Student: What chemical problem does this site pose? The target is a carboxymuconolactone decarboxylase family protein from a Chloroflexota bacterium, and the binder is an antibody Fv.

Target sequence: MPGEDRVEQGVRVTHRLWGRTRGEKAQKALETLNPRFREFVNQGFSLYTGSALDPKTRSLCTLAALIVLGHEEEVKLHVYGALNNGATQEEIEELLMQMSVYGGVPVAINAWAVARRVFAKYQRPDDLP

Starting Fv: VH: QVQLQQSGAELVRPGTSVKISCKASGYTFTSSYLGWVKQRPGHGLEWIGDIFPFDGDTNYNEKFKGKATLTADTSSSTAYMQLSSLTSEDSAVYFCATDYNSDTYWGQGTTLTVSS VL: DIQMTQSSSSFSVSLGDRTTITCKASEDVGFDYAWFQQKPGNAPRLLISGFGKLQTGVPSRFSGSGSGKDYTLSITSLQTEDVATYYCQQDYSKVITFGGGTKLEIK

Co-folded model of the target and the binder:
Amino acid sequence: MPGEDRVEQGVRVTHRLWGRTRGEKAQKALETLNPRFREFVNQGFSLYTGSALDPKTRSLCTLAALIVLGHEEEVKLHVYGALNNGATQEEIEELLMQMSVYGGVPVAINAWAVARRVFAKYQRPDDLP
Amino acid sequence: QVQLQQSGAELVRPGTSVKISCKASGYTFTSSYLGWVKQRPGHGLEWIGDIFPFDGDTNYNEKFKGKATLTADTSSSTAYMQLSSLTSEDSAVYFCATDYNSDTYWGQGTTLTVSS
Amino acid sequence: DIQMTQSSSSFSVSLGDRTTITCKASEDVGFDYAWFQQKPGNAPRLLISGFGKLQTGVPSRFSGSGSGKDYTLSITSLQTEDVATYYCQQDYSKVITFGGGTKLEIK
């Protein structure tokens, strides 16, 4: 099956981003929406396994796009994922400052408010691979 | 040690306003959202809204917009909730709460009685 | 707003029994749910954060789980100190909501 190894790689990336429990919940939600779309999304996540950028760097790149585009629910998920991939609060806050230059101050402020709620509640999951 | 100390019980007339305080200690007051929750006897918990004291950023439950006003005084590490146009339905216990260091800390509650 | 529904407002359970309290969300709230315990005259206490993480000092007989829109709190061996009202919460959206509460009593 074309893309099957990449689909499994993508699934493992979601477990690394959010822990096995939350990653599997996301997988079940995608399956319920559309199984073919779930495969496509996981092929996209498999890009995190490339050797040129480490997972932390990839999470920060993903966050940059989500902040600028104003996708606040996705910012929430990927701030949590970035922390699990070894980003610090200080690094994520510097990213927010940097993205205010490219996405505008209001979008960065909104994303920052989301990030602050994640920082306050953050507990590293004990089911990371 | 995180503590949230609320002001004392209030007995007020309908149509008036009241301001309840929540004094914070044991953590950096400006760096965490501080929220307010309403509980009527025999009823559940209702989230009213919260405030980020550093910049005054607020979020409100739509039910409480126009009813509740949240403010913070960073110099005294004290959050305030003002309730306006009071009715008997505002009689409740009100809690402040904050998420800090992966836990939730609550004030002791302030009982508000609105009676004619 | 996301509604959190606890269909049982109260029920009685024998000491030592397993019990389960349920909460249904109007939307899938992902990992952004919590369970609180409240005893009469006290403020609520956080028991379970998202994905079933027990807070420090909470007995291991408590556990939480979620699937789709359905969230549960389980107590495997009920003790006298577990008599309380239990609330689910979501903070997936900017507007936080609680379930209506489930009061747990001993037979």

Tutor: The site is mostly helical and crowded with lysine and arginine, with a few acidic and hydrophobic residues among them. Those long, charged side chains are flexible and well hydrated, so a binder must repay the cost of immobilizing them and displacing their water. All structures and outcomes here are computed predictions, untested by experiment. Numbering runs sequentially along each chain and follows no antibody scheme.

Student: What comes of changing VH phenylalanine 52 to tyrosine in CDR-H2, together with VL phenylalanine 51 to alanine in CDR-L2?

Tutor: Predicted affinity is lower than for the starting Fv, which remains the parent, meaning the best design so far. One ring gains a hydroxyl and another is removed, but neither design has a reliable placement on the target, so contacts cannot explain the difference.

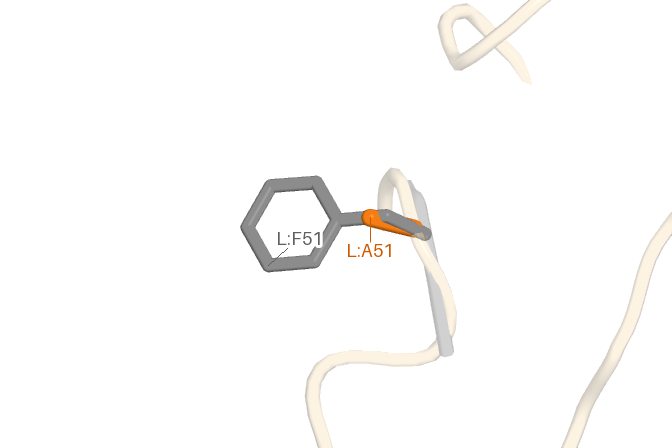
VL phenylalanine 51 to alanine, with the parent laid onto the mutant's pose: old side chain gray, new one orange, and no target residue (otherwise blue) near enough to draw. Each close-up shows one of several predicted models, with close polar atoms joined by dashes; the discussion ignores those that don't recur across predictions.

Student: And VH asparagine 59 to arginine, in CDR-H2?

Tutor: That is predicted to impair binding. Extra positive charge may suit this basic surface poorly, though that is a guess, since the docking is uncertain both before and after.

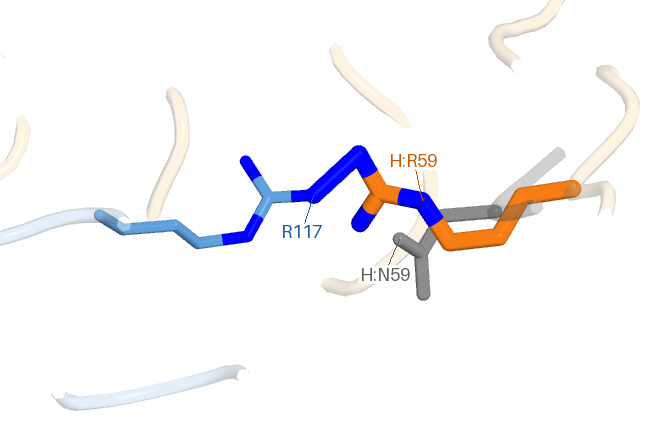
VH asparagine 59 to arginine, with target Arg117.

Student: What about VL phenylalanine 31 to glutamine, in CDR-L1?

Tutor: The mutation is predicted to be harmful. It trades an aromatic face for a polar amide, but again neither pose is dependable enough to show a cause.

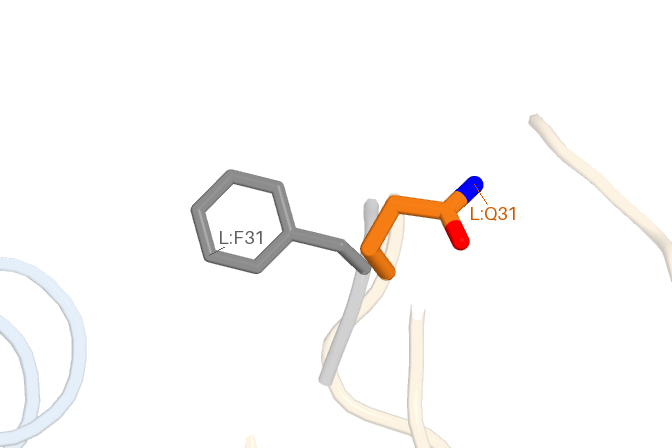
VL phenylalanine 31 to glutamine, with the parent laid onto the mutant's pose and no target residue within drawing range.

Student: Suppose VH asparagine 101 to lysine, in CDR-H3, comes with VL phenylalanine 51 to tryptophan.

Tutor: Predicted affinity is higher, and this mutant becomes the parent, carrying both mutations forward. The Fv now has a defined pose. VL Trp51 rests against target Arg22, Leu77 and Tyr80 and makes a backbone hydrogen bond with Arg22. A broad indole plausibly suits this patch, since it can cover hydrophobic side chains and lie along an arginine. VH Lys101 only grazes target Ala120, but because the mutations arrive together, neither can take sole credit.

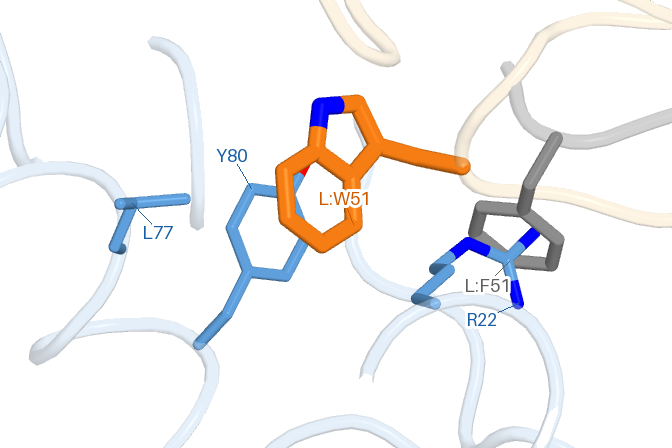
VL phenylalanine 51 to tryptophan, with the earlier binder laid onto the new pose beside target Arg22, Leu77 and Tyr80.

Student: How does VH aspartate 99 to glutamate, in CDR-H3, fare alongside VL tryptophan 51 to alanine?

Tutor: The pair is predicted to impair binding severely. In the parent, VH Asp99 lies against target Lys121 and forms a salt bridge with it. Glutamate keeps the charge but extends it by one carbon, while alanine removes the indole from its patch. The mutant has no trustworthy pose, and either change could be responsible.

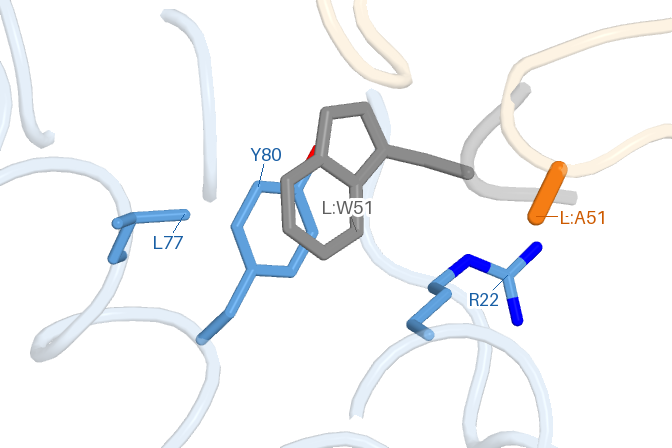
VL tryptophan 51 to alanine, with the mutant laid onto the parent's pose near target Arg22, Leu77 and Tyr80.

Student: What of VL aspartate 32 to tyrosine, in CDR-L1, with VL tryptophan 51 to glycine?

Tutor: Predicted affinity is much lower. The parent's VL Asp32 sits against target Lys76 in a salt bridge, although it is also near the like charge of target Glu73. Tyrosine would remove attraction and repulsion alike, and glycine leaves no side chain to replace the indole. The docking becomes uncertain, and the two effects cannot be separated.

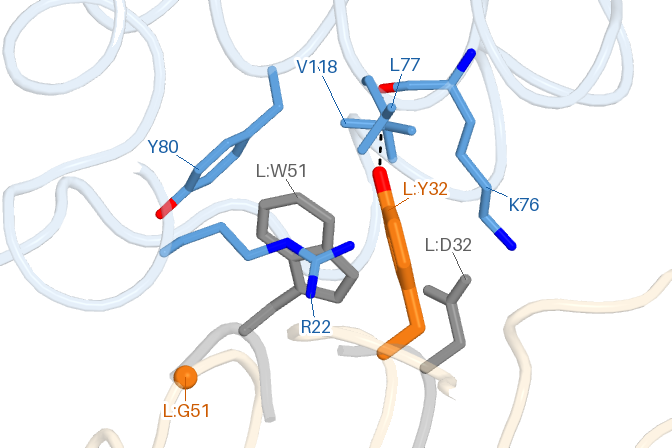
VL aspartate 32 to tyrosine and tryptophan 51 to glycine, with target Arg22, Lys76, Leu77 and Tyr80.

Student: And VL tryptophan 51 to alanine by itself?

Tutor: Even alone, it is predicted to be very harmful, and the defined pose disappears. This isolates the position: a methyl group presumably cannot span target Arg22, Leu77 and Tyr80 as the indole does.

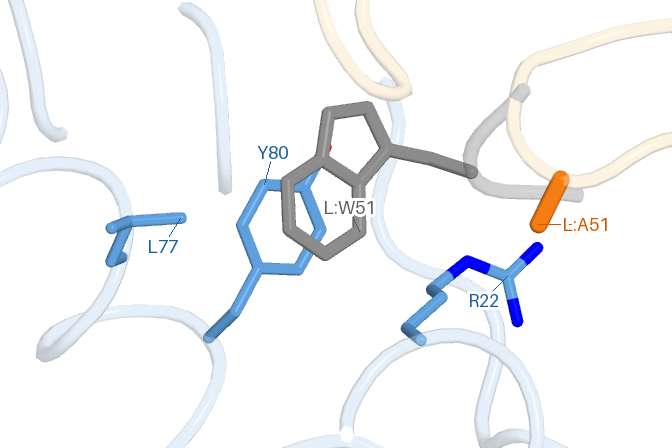
VL tryptophan 51 to alanine alone, laid onto the parent's pose with target Arg22, Leu77 and Tyr80.

Student: What happens with VL aspartate 28 to threonine in CDR-L1, plus VL glycine 52 to arginine in CDR-L2?

Tutor: Together they are predicted to impair binding greatly, leaving no credible pose. In the parent, VL Asp28 just brushes target Lys25, and VL Gly52 lightly touches target Arg22 and Gln123. Such faint contacts explain little. Arginine may crowd the spot beside VL Trp51, and both mutations make the binder more positive near basic target residues.

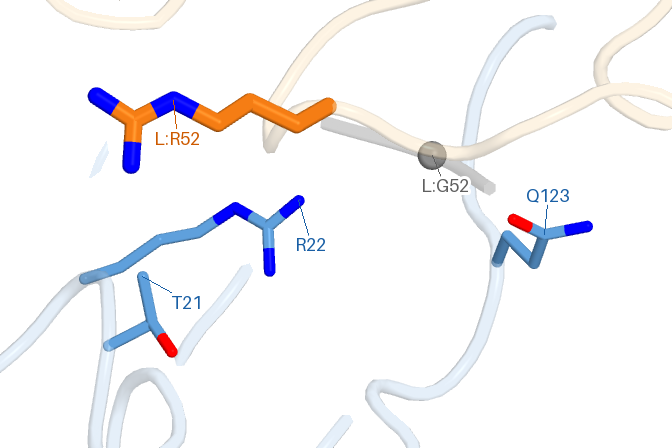
VL glycine 52 to arginine, laid onto the parent's pose with target Thr21, Arg22 and Gln123.

Student: How about VH lysine 101 to tryptophan with VL tryptophan 51 to glutamate?

Tutor: This mutant's predicted affinity is far lower, and its placement is unreliable. Glutamate might seem a partner for target Arg22, but it is a poor cover for target Leu77 and Tyr80. The new VH tryptophan also adds bulk where lysine only skims target Ala120, so the blame may be shared.

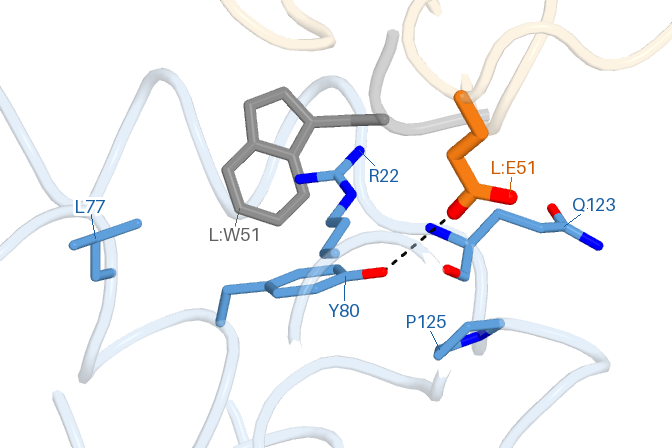
VL tryptophan 51 to glutamate, with target Arg22, Leu77, Tyr80 and Gln123.

Student: What does VH serine 102 to aspartate do, in CDR-H3?

Tutor: It is predicted to be harmful. VH Ser102 shares a backbone-to-backbone hydrogen bond with target Ala120. Aspartate gives that up and leans on target Gln123, while VL Lys53 loses its backbone hydrogen bond to that same glutamine. The new side chain may shift the loop, which would explain how it disturbs a main-chain bond.

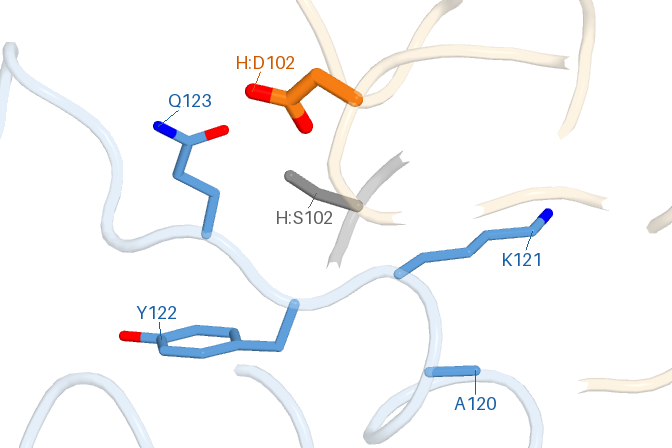
VH serine 102 to aspartate, with target Ala120, Lys121, Tyr122 and Gln123.

Student: And VL tryptophan 51 to tyrosine, combined with VL aspartate 91 to glycine in CDR-L3?

Tutor: Predicted affinity is much lower, with no settled pose. Tyrosine is aromatic but smaller than tryptophan, and glycine removes the carboxylate with which VL Asp91 bridges to target Lys121. Whether tyrosine alone would be tolerated remains open.

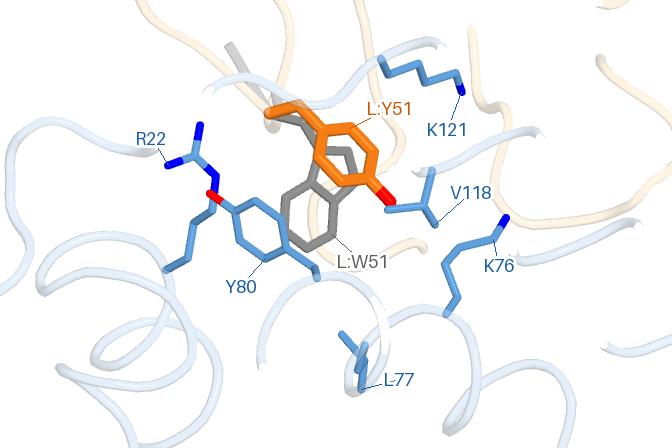
VL tryptophan 51 to tyrosine, with target residues including Arg22, Leu77, Tyr80 and Lys121.

Student: What about VL glycine 30 to serine, in CDR-L1?

Tutor: That small change is predicted to impair binding sharply. The parent's VL Gly30 makes a backbone hydrogen bond with target Lys25, whereas the mutant cannot be placed with confidence. Glycine allows backbone angles and close approaches that other residues resist, and this loop may need that freedom.

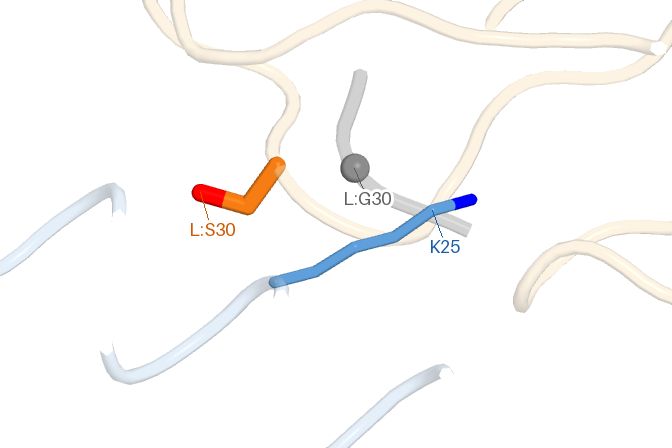
VL glycine 30 to serine, with target Lys25.

Student: How does VL tyrosine 92 to histidine fare, in CDR-L3?

Tutor: It is predicted to improve binding greatly, and this mutant becomes the parent. Tyrosine simply rests on target Glu73; histidine keeps that contact and adds a hydrogen bond, probably because its smaller ring puts a donor within reach of the carboxylate.

The neighbors adjust too. VL Trp51 now also reaches target Trp18, VL Asp91 gains a backbone hydrogen bond with target Lys76, and VL Asp32 is no longer close to the like charge of target Glu73. VL Gly30 loses its hydrogen bond with target Lys25, a cost that the gains appear to outweigh.

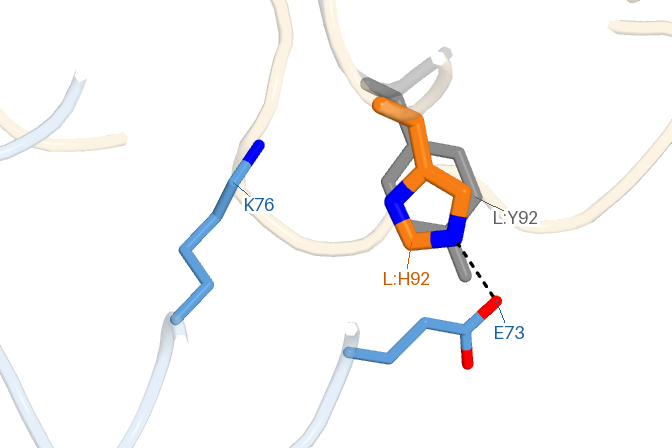
VL tyrosine 92 to histidine, with target Glu73 and Lys76.

Student: What follows from VH aspartate 55 to tyrosine, in CDR-H2?

Tutor: Against the new parent, predicted affinity is far lower. VH Asp55 forms a salt bridge with target Arg116, which a neutral ring cannot reproduce, and the mutant lacks a dependable pose. Lost charge pairing is a likely cause, though added bulk may contribute.

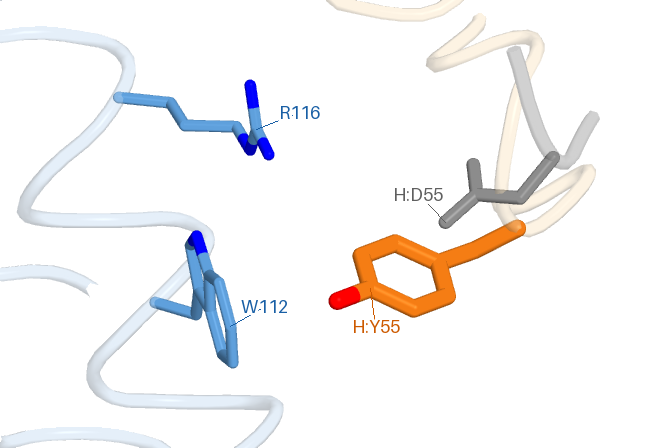
VH aspartate 55 to tyrosine, with target Trp112 and Arg116.

Student: And VL valine 29 to isoleucine, in CDR-L1, with VL tryptophan 51 to alanine?

Tutor: The combination is predicted to be very harmful, and the Fv adopts a different pose. Neither residue at VL position 29 touches the target consistently. Nor does alanine at VL position 51, where tryptophan engages target Trp18, Arg22, Leu77 and Tyr80. Given the earlier single alanine mutant, the missing indole is the likelier cause.

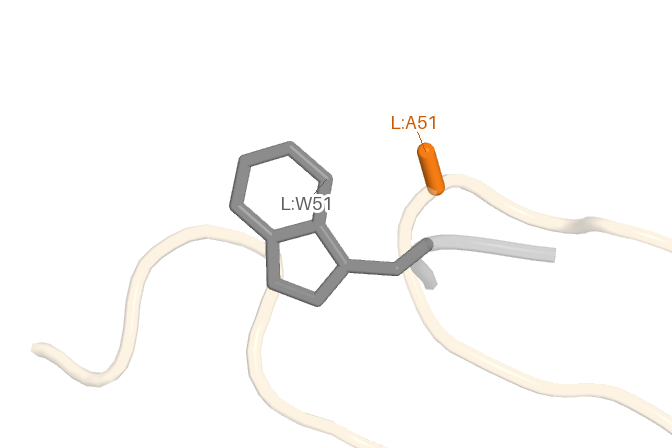
VL tryptophan 51 to alanine, with the parent laid onto the mutant's pose and no target residue close enough to show.

Student: Which design is best overall?

Tutor: The one carrying VH asparagine 101 to lysine, VL phenylalanine 51 to tryptophan and VL tyrosine 92 to histidine. Its predicted affinity is much higher than the starting Fv's, and its interface is modelled with moderate confidence.

Final Fv: VH: QVQLQQSGAELVRPGTSVKISCKASGYTFTSSYLGWVKQRPGHGLEWIGDIFPFDGDTNYNEKFKGKATLTADTSSSTAYMQLSSLTSEDSAVYFCATDYKSDTYWGQGTTLTVSS VL: DIQMTQSSSSFSVSLGDRTTITCKASEDVGFDYAWFQQKPGNAPRLLISGWGKLQTGVPSRFSGSGSGKDYTLSITSLQTEDVATYYCQQDHSKVITFGGGTKLEIK

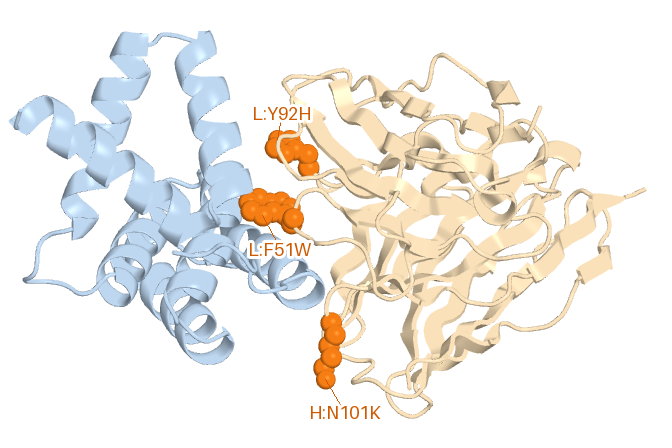
The whole final complex, with the target pale blue, the binder pale orange and the side chains that differ from the start as orange spheres.

Student: So what does this target want from a binder?

Tutor: The predictions favor tryptophan at VL position 51, covering target Trp18, Arg22, Leu77 and Tyr80, and a compact hydrogen-bonding ring, histidine, at VL position 92 facing target Glu73.

They also favor carboxylates opposite the target's basic residues: VH Asp50 with Arg117, VH Asp55 with Arg116, VL Asp32 with Lys76, and both VH Asp99 and VL Asp91 with Lys121. Among these, only VH Asp55 is probed by a single mutation. VL Lys53 supplies the reverse pairing with target Asp126. Aromatic rings lie along the long basic side chains, with VH Tyr33 on target Arg116 and Arg117, VH Phe52 on target Arg116, and VL Phe31 on target Arg22 and Lys25. VH Lys101 and Ser102 hold target Ala120 through the main chain.

The predictions argue against shrinking VL Trp51, replacing VL Gly30 or VH Asp55, and, less certainly, adding arginine near this positive surface. Yet negative charge is no general remedy, as aspartate at VH position 102 shows: an acid appears most useful where it meets a basic partner and leaves the backbone hydrogen bonds intact.